# Designing a binder against a Bacteroidota family 1 glycosyl transferase domain

The target is a glycosyl transferase family 1 domain-containing protein from Bacteroidota.

Target sequence: MNKTILVFADWFEPGYKAGGPIRSCVHFVHQMKGEYNIYLITTDRDLNETSPYPNINVDQWIDYDKGVKVFYCSPQQLSWCHIRAQLKKINPDFIYLNSMYSRYFTIYPVLMQRLGLINSKIVLAPRGMLKESAVQFKSSKKKLFLTIFRQIRLHRKIHFHATDKTEENDVLKYFGSKVRLSLASNFPGIIKDYPGSIVKKENELSVIFIGRLHPVKNLDFLLRALQPVKGHVLLTIVGNAEDEEYTRHCKTITDEYPENIKVQFTGEIPNYNLPAIIAQHHIFALPTKGENFGHAIFESLSAGKPVVISDQTPWRNLGSIQAGWDISLQQPEKFSEVLQRFASFNQAEYNTWSYNAWQFAKGFVQKDDLKKIYNDLFS

Starting binder sequence: MIRYGDFAAKEIDGTFYIYTRVNGRWVLFFSVPVDNPEKLRKQIIALLKLLDLVYDLDGGFEEFVRSFF

Computed backbone of the complex, before any changes:
């Protein structure tokens, strides 16, 4: 008889605006559904939306997938009493938390455990919220919160889930070396068969950028790097443009482009539509100042798209295997050089790098090791 | 009754009653019987501070997610 995991996630599909955390939870559920009975509680609306998801039955358990049930919780049902009632009814072996600061979906379950109101084991993934940059945002309140969290010993009965070595160190920094802590990377999406390469003509290049239009994703850096590139170039920019000042800055750069470079801004595209647009482009580019997992990078590689990224992601040494380039942000001219190289590729050269990109993504998916690590996390 | 911000606590016979303010009135938030009330009594102000801070952080959580992702 399979053990039961109750997952709390502030946002879940069909939502997409919270980005990577949604994808991480979706991939977790898909990969682990055969190992556990999975219940997931989430809100009934996407980040910053005032209306619930269309065509979703709220405030009831829905059969989401084989062995997986989801509860889309309305604001009226978000309460201590409701969450406790669900925990009592389900009586899960494990509770999997996906936020450090969520009132309803982290703090309440942790407090219930601390007060002896539930017996479930808690696994908490901070999801990057303990990074120094994240803690410094509204830092005085977060530092006070973390201090009180430790003072009443909430961390004592938590099994922390770090997704990389840096996050492991962040957990140790705030909660000490005696906490129970395991390192397990995020599940990538399912890898499919090689999709084949698309048509590539010499001196024609289509580039896709997927990311929120924010200084950390560094679109203006890409725009400047692209400016001297010769050939016919299409740049498609996919992402939230709510930062009006930054978006205007980026558009000003593109206003000065020569006629050989065309740019289109699509706005946000739901995650389920991203594969189709990625498939239409030759390469993916993201000179980010930092990325935890970089689901868009992996999804592009798995679609057979070479990538041009910074060295500030987990995806390294791509040049040596001809799958892409991971380049220091202190070397902006190397970005221009690599973009020019891709623009110059003929079909045979592009086919090689396209296949190598897919092979890299396929080789990354070590299913038996990662599933085993996650089974140990829930023990 | 011990108070901090919009939260208060009252102990009766080893059971702690936690209250929150709704429209100027104290409304029971939850109660918990404890085996060792002296231990919770020492930490009750910290608990009320955490609850008060968590209400304030909730709006900051969405803003944080927006700025990061």

Every structure and every effect on binding described here was computed; none of it was measured in a laboratory.

## Helix 1 and the strand beside W80

The first round paired A to R at position 46 with L to M at position 51, both on the binder's helix 1. In the starting design, which served as the first reference, A46 lightly touched the target's I148, Q151 and I152, and L51 just reached the target's L111. With both mutations made, binding to the target was predicted to be much poorer, so the starting design remained the reference. The model gave no reliable placement for the variant, so its new contacts cannot be read. A plausible reason is that arginine brought length and charge to a spot where a small alanine had sat beside two isoleucines.

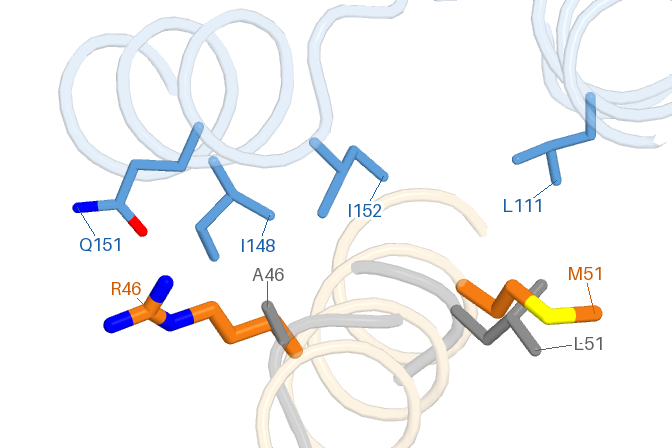
Close-up of A to R at position 46 and L to M at position 51, with the old side chains in gray, the new ones in orange and the target's L111, I148, Q151 and I152 in blue. The close-ups each come from a single predicted structure, whose polar contacts are dashed; a bond that most other predictions lack is treated as absent in the text.

The next round combined F to L at position 30, on strand 4, with E to D at position 63, on helix 2. F30 lay against the target's W80 and L115, while E63 touched the target's F137 and formed a salt bridge with its K138. Predicted affinity after the two mutations stood far below that of the reference, which was kept. Again the modelled pose was too uncertain to show what replaced the old contacts. Leucine has no aromatic ring to set against W80, which may have contributed, but the pair was not separated.

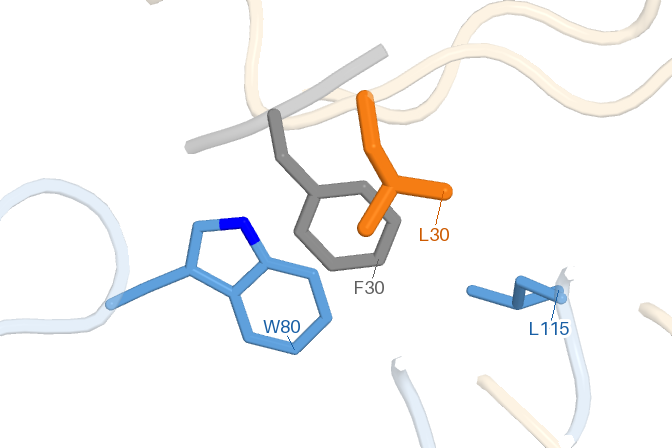
Close-up of F to L at position 30, beside the target's W80 and L115.

Two helix 1 positions changed together in the following round: Q to N at position 43 and L to I at position 53. Q43 made side-chain hydrogen bonds to the target's R114 and to the backbone of its Q151, and also rested on I152. L53 sat against the target's K141 and L144. The variant carrying both mutations was predicted to gain affinity, and it became the new reference. N43 kept only a light touch on I152, I53 held the same two neighbors as before, and the binder's V32 lost its contact with the target's L115. The contacts do not explain the gain, since on paper the interface had shrunk.

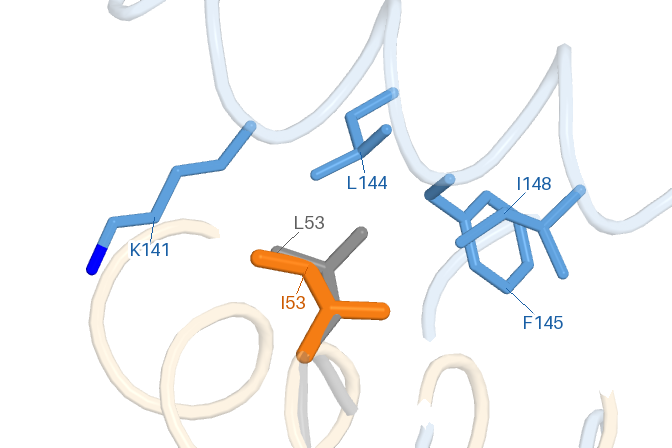
Close-up of L to I at position 53, near the target's K141, L144, F145 and I148.

## Helix 1 and the binder's C-terminal end

From that reference, L to K at position 50 was tried with F to L at position 69. L50 was buried among the target's L111, F145 and I148, and F69, at the binder's last position, lay on the target's P21 and R127. The double variant's affinity for the target was estimated to be much lower than that of the reference, so neither mutation was carried forward. No dependable pose came out of the modelling. The likelier problem was the lysine, whose charge is poorly suited to a pocket lined by leucine, phenylalanine and isoleucine.

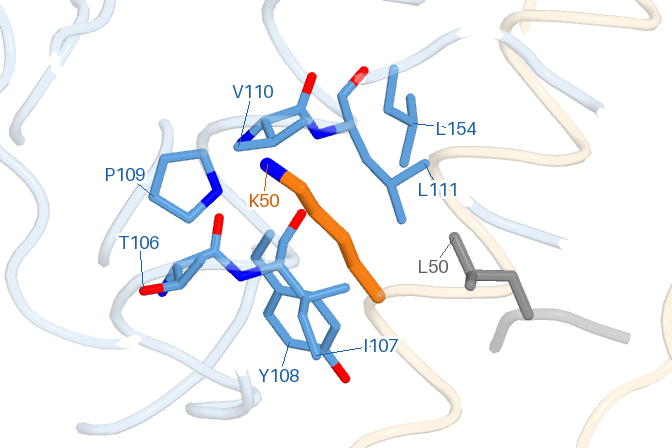
Close-up of L to K at position 50, with the variant laid onto the earlier design's pose, near the target's I107, Y108, L111 and L154.

The next pair was L to V at position 51 and F to V at position 68. L51 made slight contact with the target's Y108 and L111. F68, on helix 2, covered the target's S133 and A134, and its backbone hydrogen-bonded to the target's K217. The predicted binding call for this pair was strongly weakened relative to the reference, which stayed in place. The variant's contacts could not be assigned with confidence. At position 68, valine is much smaller than phenylalanine and probably covered less of the target's surface.

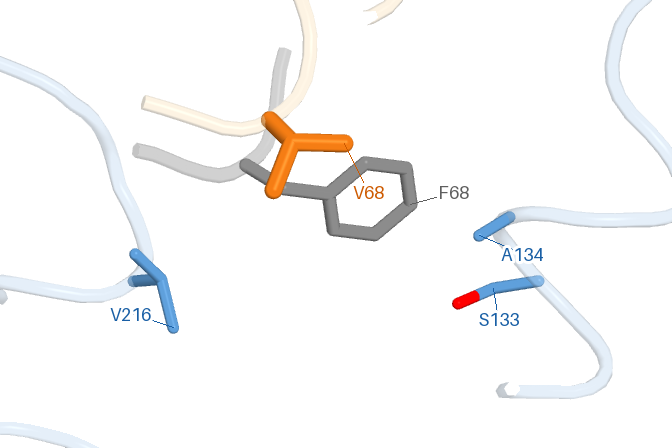
Close-up of F to V at position 68, beside the target's S133, A134 and V216.

Another round joined V to W at position 34 with V to F at position 65. V34, in a loop, had no steady contact with the target, and V65, on helix 2, touched only the target's W11. Under the two mutations, predicted affinity for the target went down, though less steeply than in the losing rounds before it, and the reference was kept. Here the pose was readable. W34 still made no steady contact, while F65 spread over the target's W11, A18, P21, L47 and M129. The binder's V32 regained the target's L115, and the binder's L47 let go of the target's L111. The contacts do not account for the loss; the round shows that a longer list of neighbors need not mean tighter predicted binding.

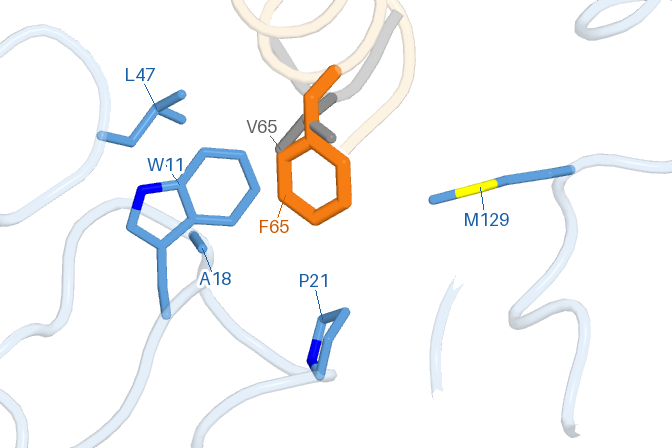
Close-up of V to F at position 65, among the target's W11, A18, P21, L47 and M129.

## The K141 patch, the E242 corner and the middle of helix 1

I to V at position 53 was then combined with D to L at position 56. I53 rested on the target's K141 and L144, and D56 paired its negative charge with the same K141. With these mutations in place, binding was likely, by the model's estimate, to be much poorer, and the reference did not change. The new side chains could not be placed reliably. Leucine at position 56 cannot form a salt bridge with lysine, which offers one possible reason, although the valine changed at the same time.

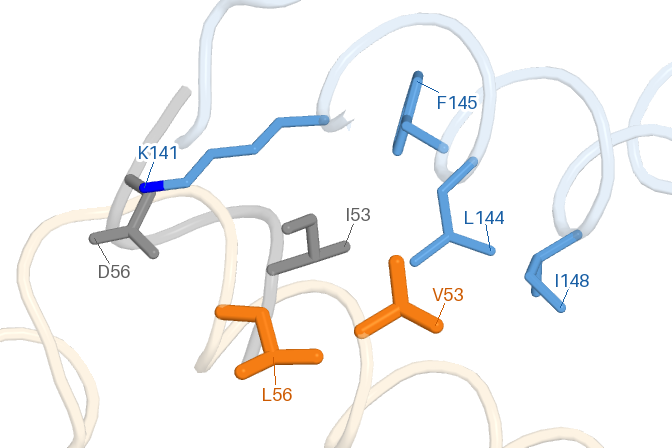
Close-up of I to V at position 53 and D to L at position 56, near the target's K141, L144, F145 and I148.

The next mutations were V to E at position 34 and R to F at position 66. V34 again had no steady partner on the target. R66, on helix 2, was busy: it hydrogen-bonded to the target's N48, formed a salt bridge with its E242, and used its backbone to hydrogen-bond to R212, even though its own positive charge lay close to that arginine's. Predicted affinity after the change stood far below that of the reference, which was retained. The model was not sure enough of the variant's pose to list contacts. Phenylalanine has no charge to offer E242, so the loss of that salt bridge is a reasonable suspect.

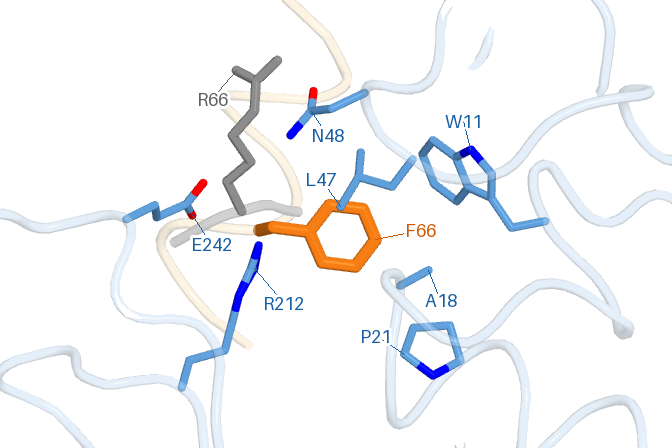
Close-up of R to F at position 66, near the target's N48, R212 and E242.

Position 43 came up again with N to Y, together with L to Q at position 50. N43 only grazed the target's I152, whereas L50 sat against the target's L111, F145 and I148. The variant was predicted to lose a great deal of affinity, so N43 and L50 both stayed. Its contacts remained unresolved. Glutamine is polar and, like the lysine tried earlier at position 50, probably fits poorly among those greasy target residues.

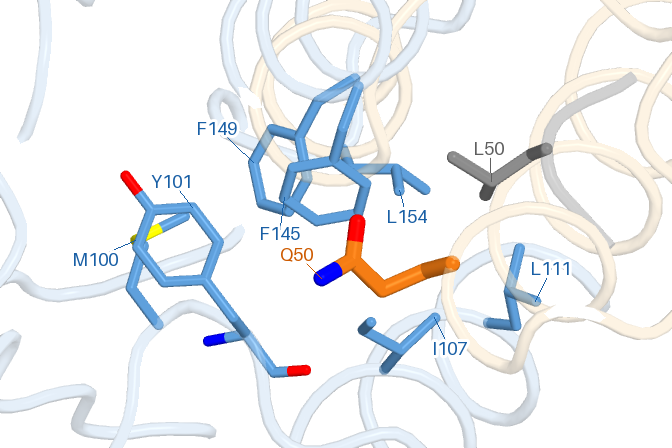
Close-up of L to Q at position 50, with the variant laid onto the earlier design's pose, near the target's I107, L111, F145 and F149.

## Strand 4 and the last residue

F to Q at position 30 was tested with F to S at position 69. F30 packed against the target's W80 and L115, and F69 against its P21 and R127. The variant's affinity for the target was estimated to be far lower than that of the reference, which was kept. This time the new contacts were clear. Q30 hydrogen-bonded to the target's W80 and touched L117, and the side chain of S69 hydrogen-bonded to the backbone of the target's A18. Elsewhere on the binder, V32 exchanged the target's L117 for L115, K49 gained I148, L51 gained L111, and L57 lost K141. The new hydrogen bonds probably did not repay the loss of two large aromatic side chains.

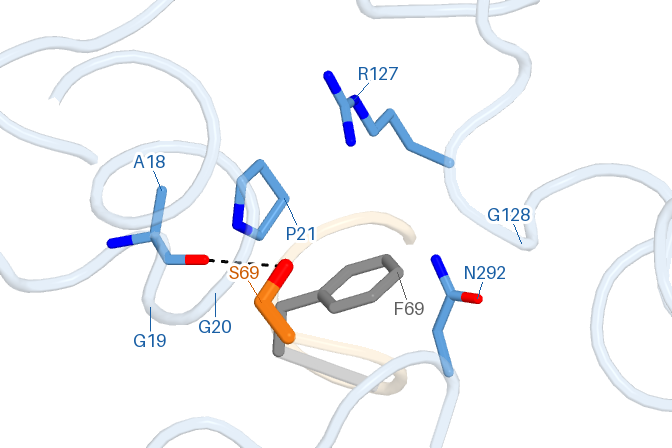
Close-up of F to S at position 69, near the target's A18, P21 and R127.

Both neighboring strand 4 phenylalanines changed in the round after that, F to L at position 29 and F to Y at position 30. F29 touched the target's W80 and Y108, and F30 touched W80 and L115. The predicted binding call was again strongly weakened relative to the reference, and neither mutation was kept. No trustworthy pose was available. Tyrosine keeps the ring but adds a polar hydroxyl, which may be unwelcome near L115; the pair leaves the share of each mutation open.

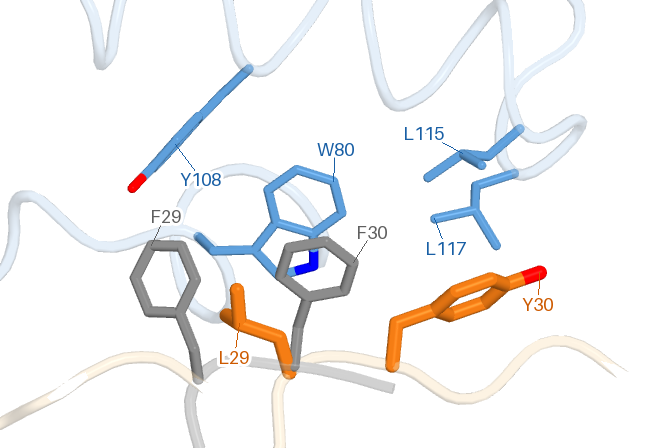
Close-up of F to L at position 29 and F to Y at position 30, beside the target's W80, Y108, L115 and L117.

## The loop after helix 1, the C-terminus and strand 4

L to W at position 57 was joined by a second attempt at F to L at position 69. L57, in the loop after helix 1, lay against the target's K141, K142 and F145, while F69 still rested on P21 and R127. Under this pair, predicted affinity for the target went up, and the variant became the reference. W57 kept its three neighbors and added the target's Y101. L69 held on to P21, and its backbone hydrogen-bonded to K217. The binder's K49 gained the target's I148, and the backbone of Y55 gained a hydrogen bond to R103. In exchange, I53 and D56 lost packing on K141, and D58 lost R103. Tryptophan's larger aromatic surface may explain part of the gain, but the two mutations were not tested apart.

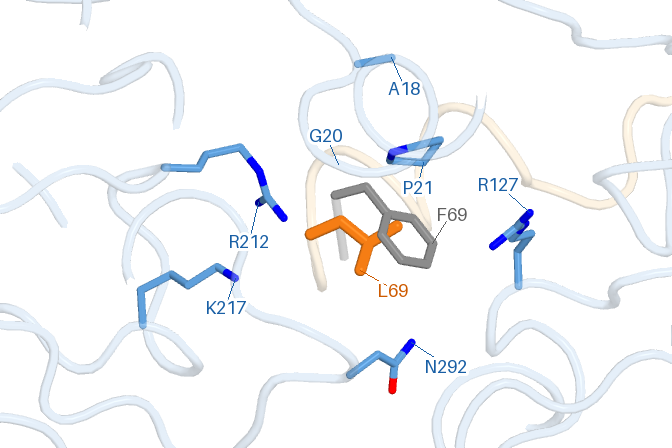
Close-up of F to L at position 69, near the target's A18, P21, R127 and K217.

The last round set F to D at position 29 beside L to M at position 40. F29 packed on the target's W80 and Y108, and L40, on helix 1, packed on its L115. With both mutations made, binding was predicted to be better, and the variant replaced the reference. D29 formed a salt bridge with the target's R103 and a hydrogen bond with Y108, while M40 had no steady contact. The binder's F7 and T20 now also reached R103, and F30 gained Y108 but lost L115. L50 gave up L111, and Y55 its hydrogen bond to R103. The likeliest reason is the new pairing of opposite charges between D29 and R103.

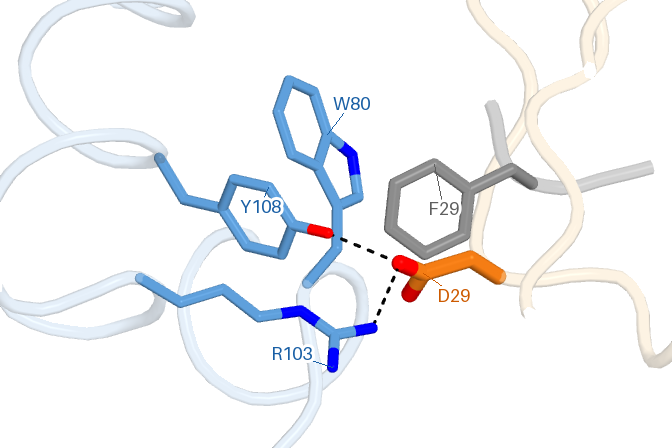
Close-up of F to D at position 29, beside the target's W80, R103 and Y108.

## The final design

The best design overall was this last variant, predicted to bind far better than the starting design. It carries D29, M40, N43, I53, W57 and L69.

Final binder sequence: MIRYGDFAAKEIDGTFYIYTRVNGRWVLDFSVPVDNPEKMRKNIIALLKLLDIVYDWDGGFEEFVRSFL

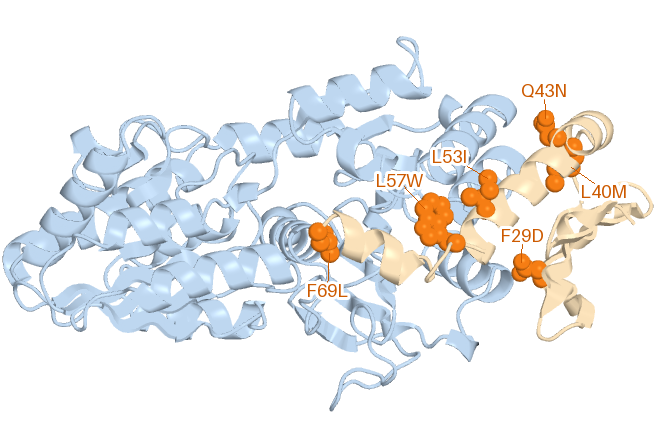
The whole final complex, with the target in pale blue, the binder in pale orange and the side chains that differ from the start shown as orange spheres.

## What this target wants from a binder

The predictions favor a greasy helix 1 set against the target's I107, F145 and I148. Position 50 is the clearest case: it seems to need a large hydrophobic side chain, since lysine and glutamine both came with large predicted losses. Position 53 did well as isoleucine and poorly as valine, though each had a partner mutation. Arginine at 46 and tyrosine at 43 are best avoided, with the same caution.

On strand 4, F30 is worth keeping against W80, because leucine, glutamine and tyrosine all appeared in losing pairs. Its neighbor at 29 is different: an acid there can meet R103 and Y108, and aspartate was part of a predicted gain.

Tryptophan at 57 suits the patch around Y101 and K142. On helix 2, the predictions favor arginine at 66, facing E242, and phenylalanine at 68, over M129 and A134. Valine at 65 is the safer choice, even though phenylalanine touched more of the target. The last residue can be leucine, which sat in both a losing and a winning pair; serine appeared only in a losing one.

V54 and F61 also hold many contacts in the final model, but they were never varied, so their importance remains an inference. Above all, the predictions warn against putting polar or charged groups into the greasy helix 1 pocket, and against judging a mutation by its number of contacts alone.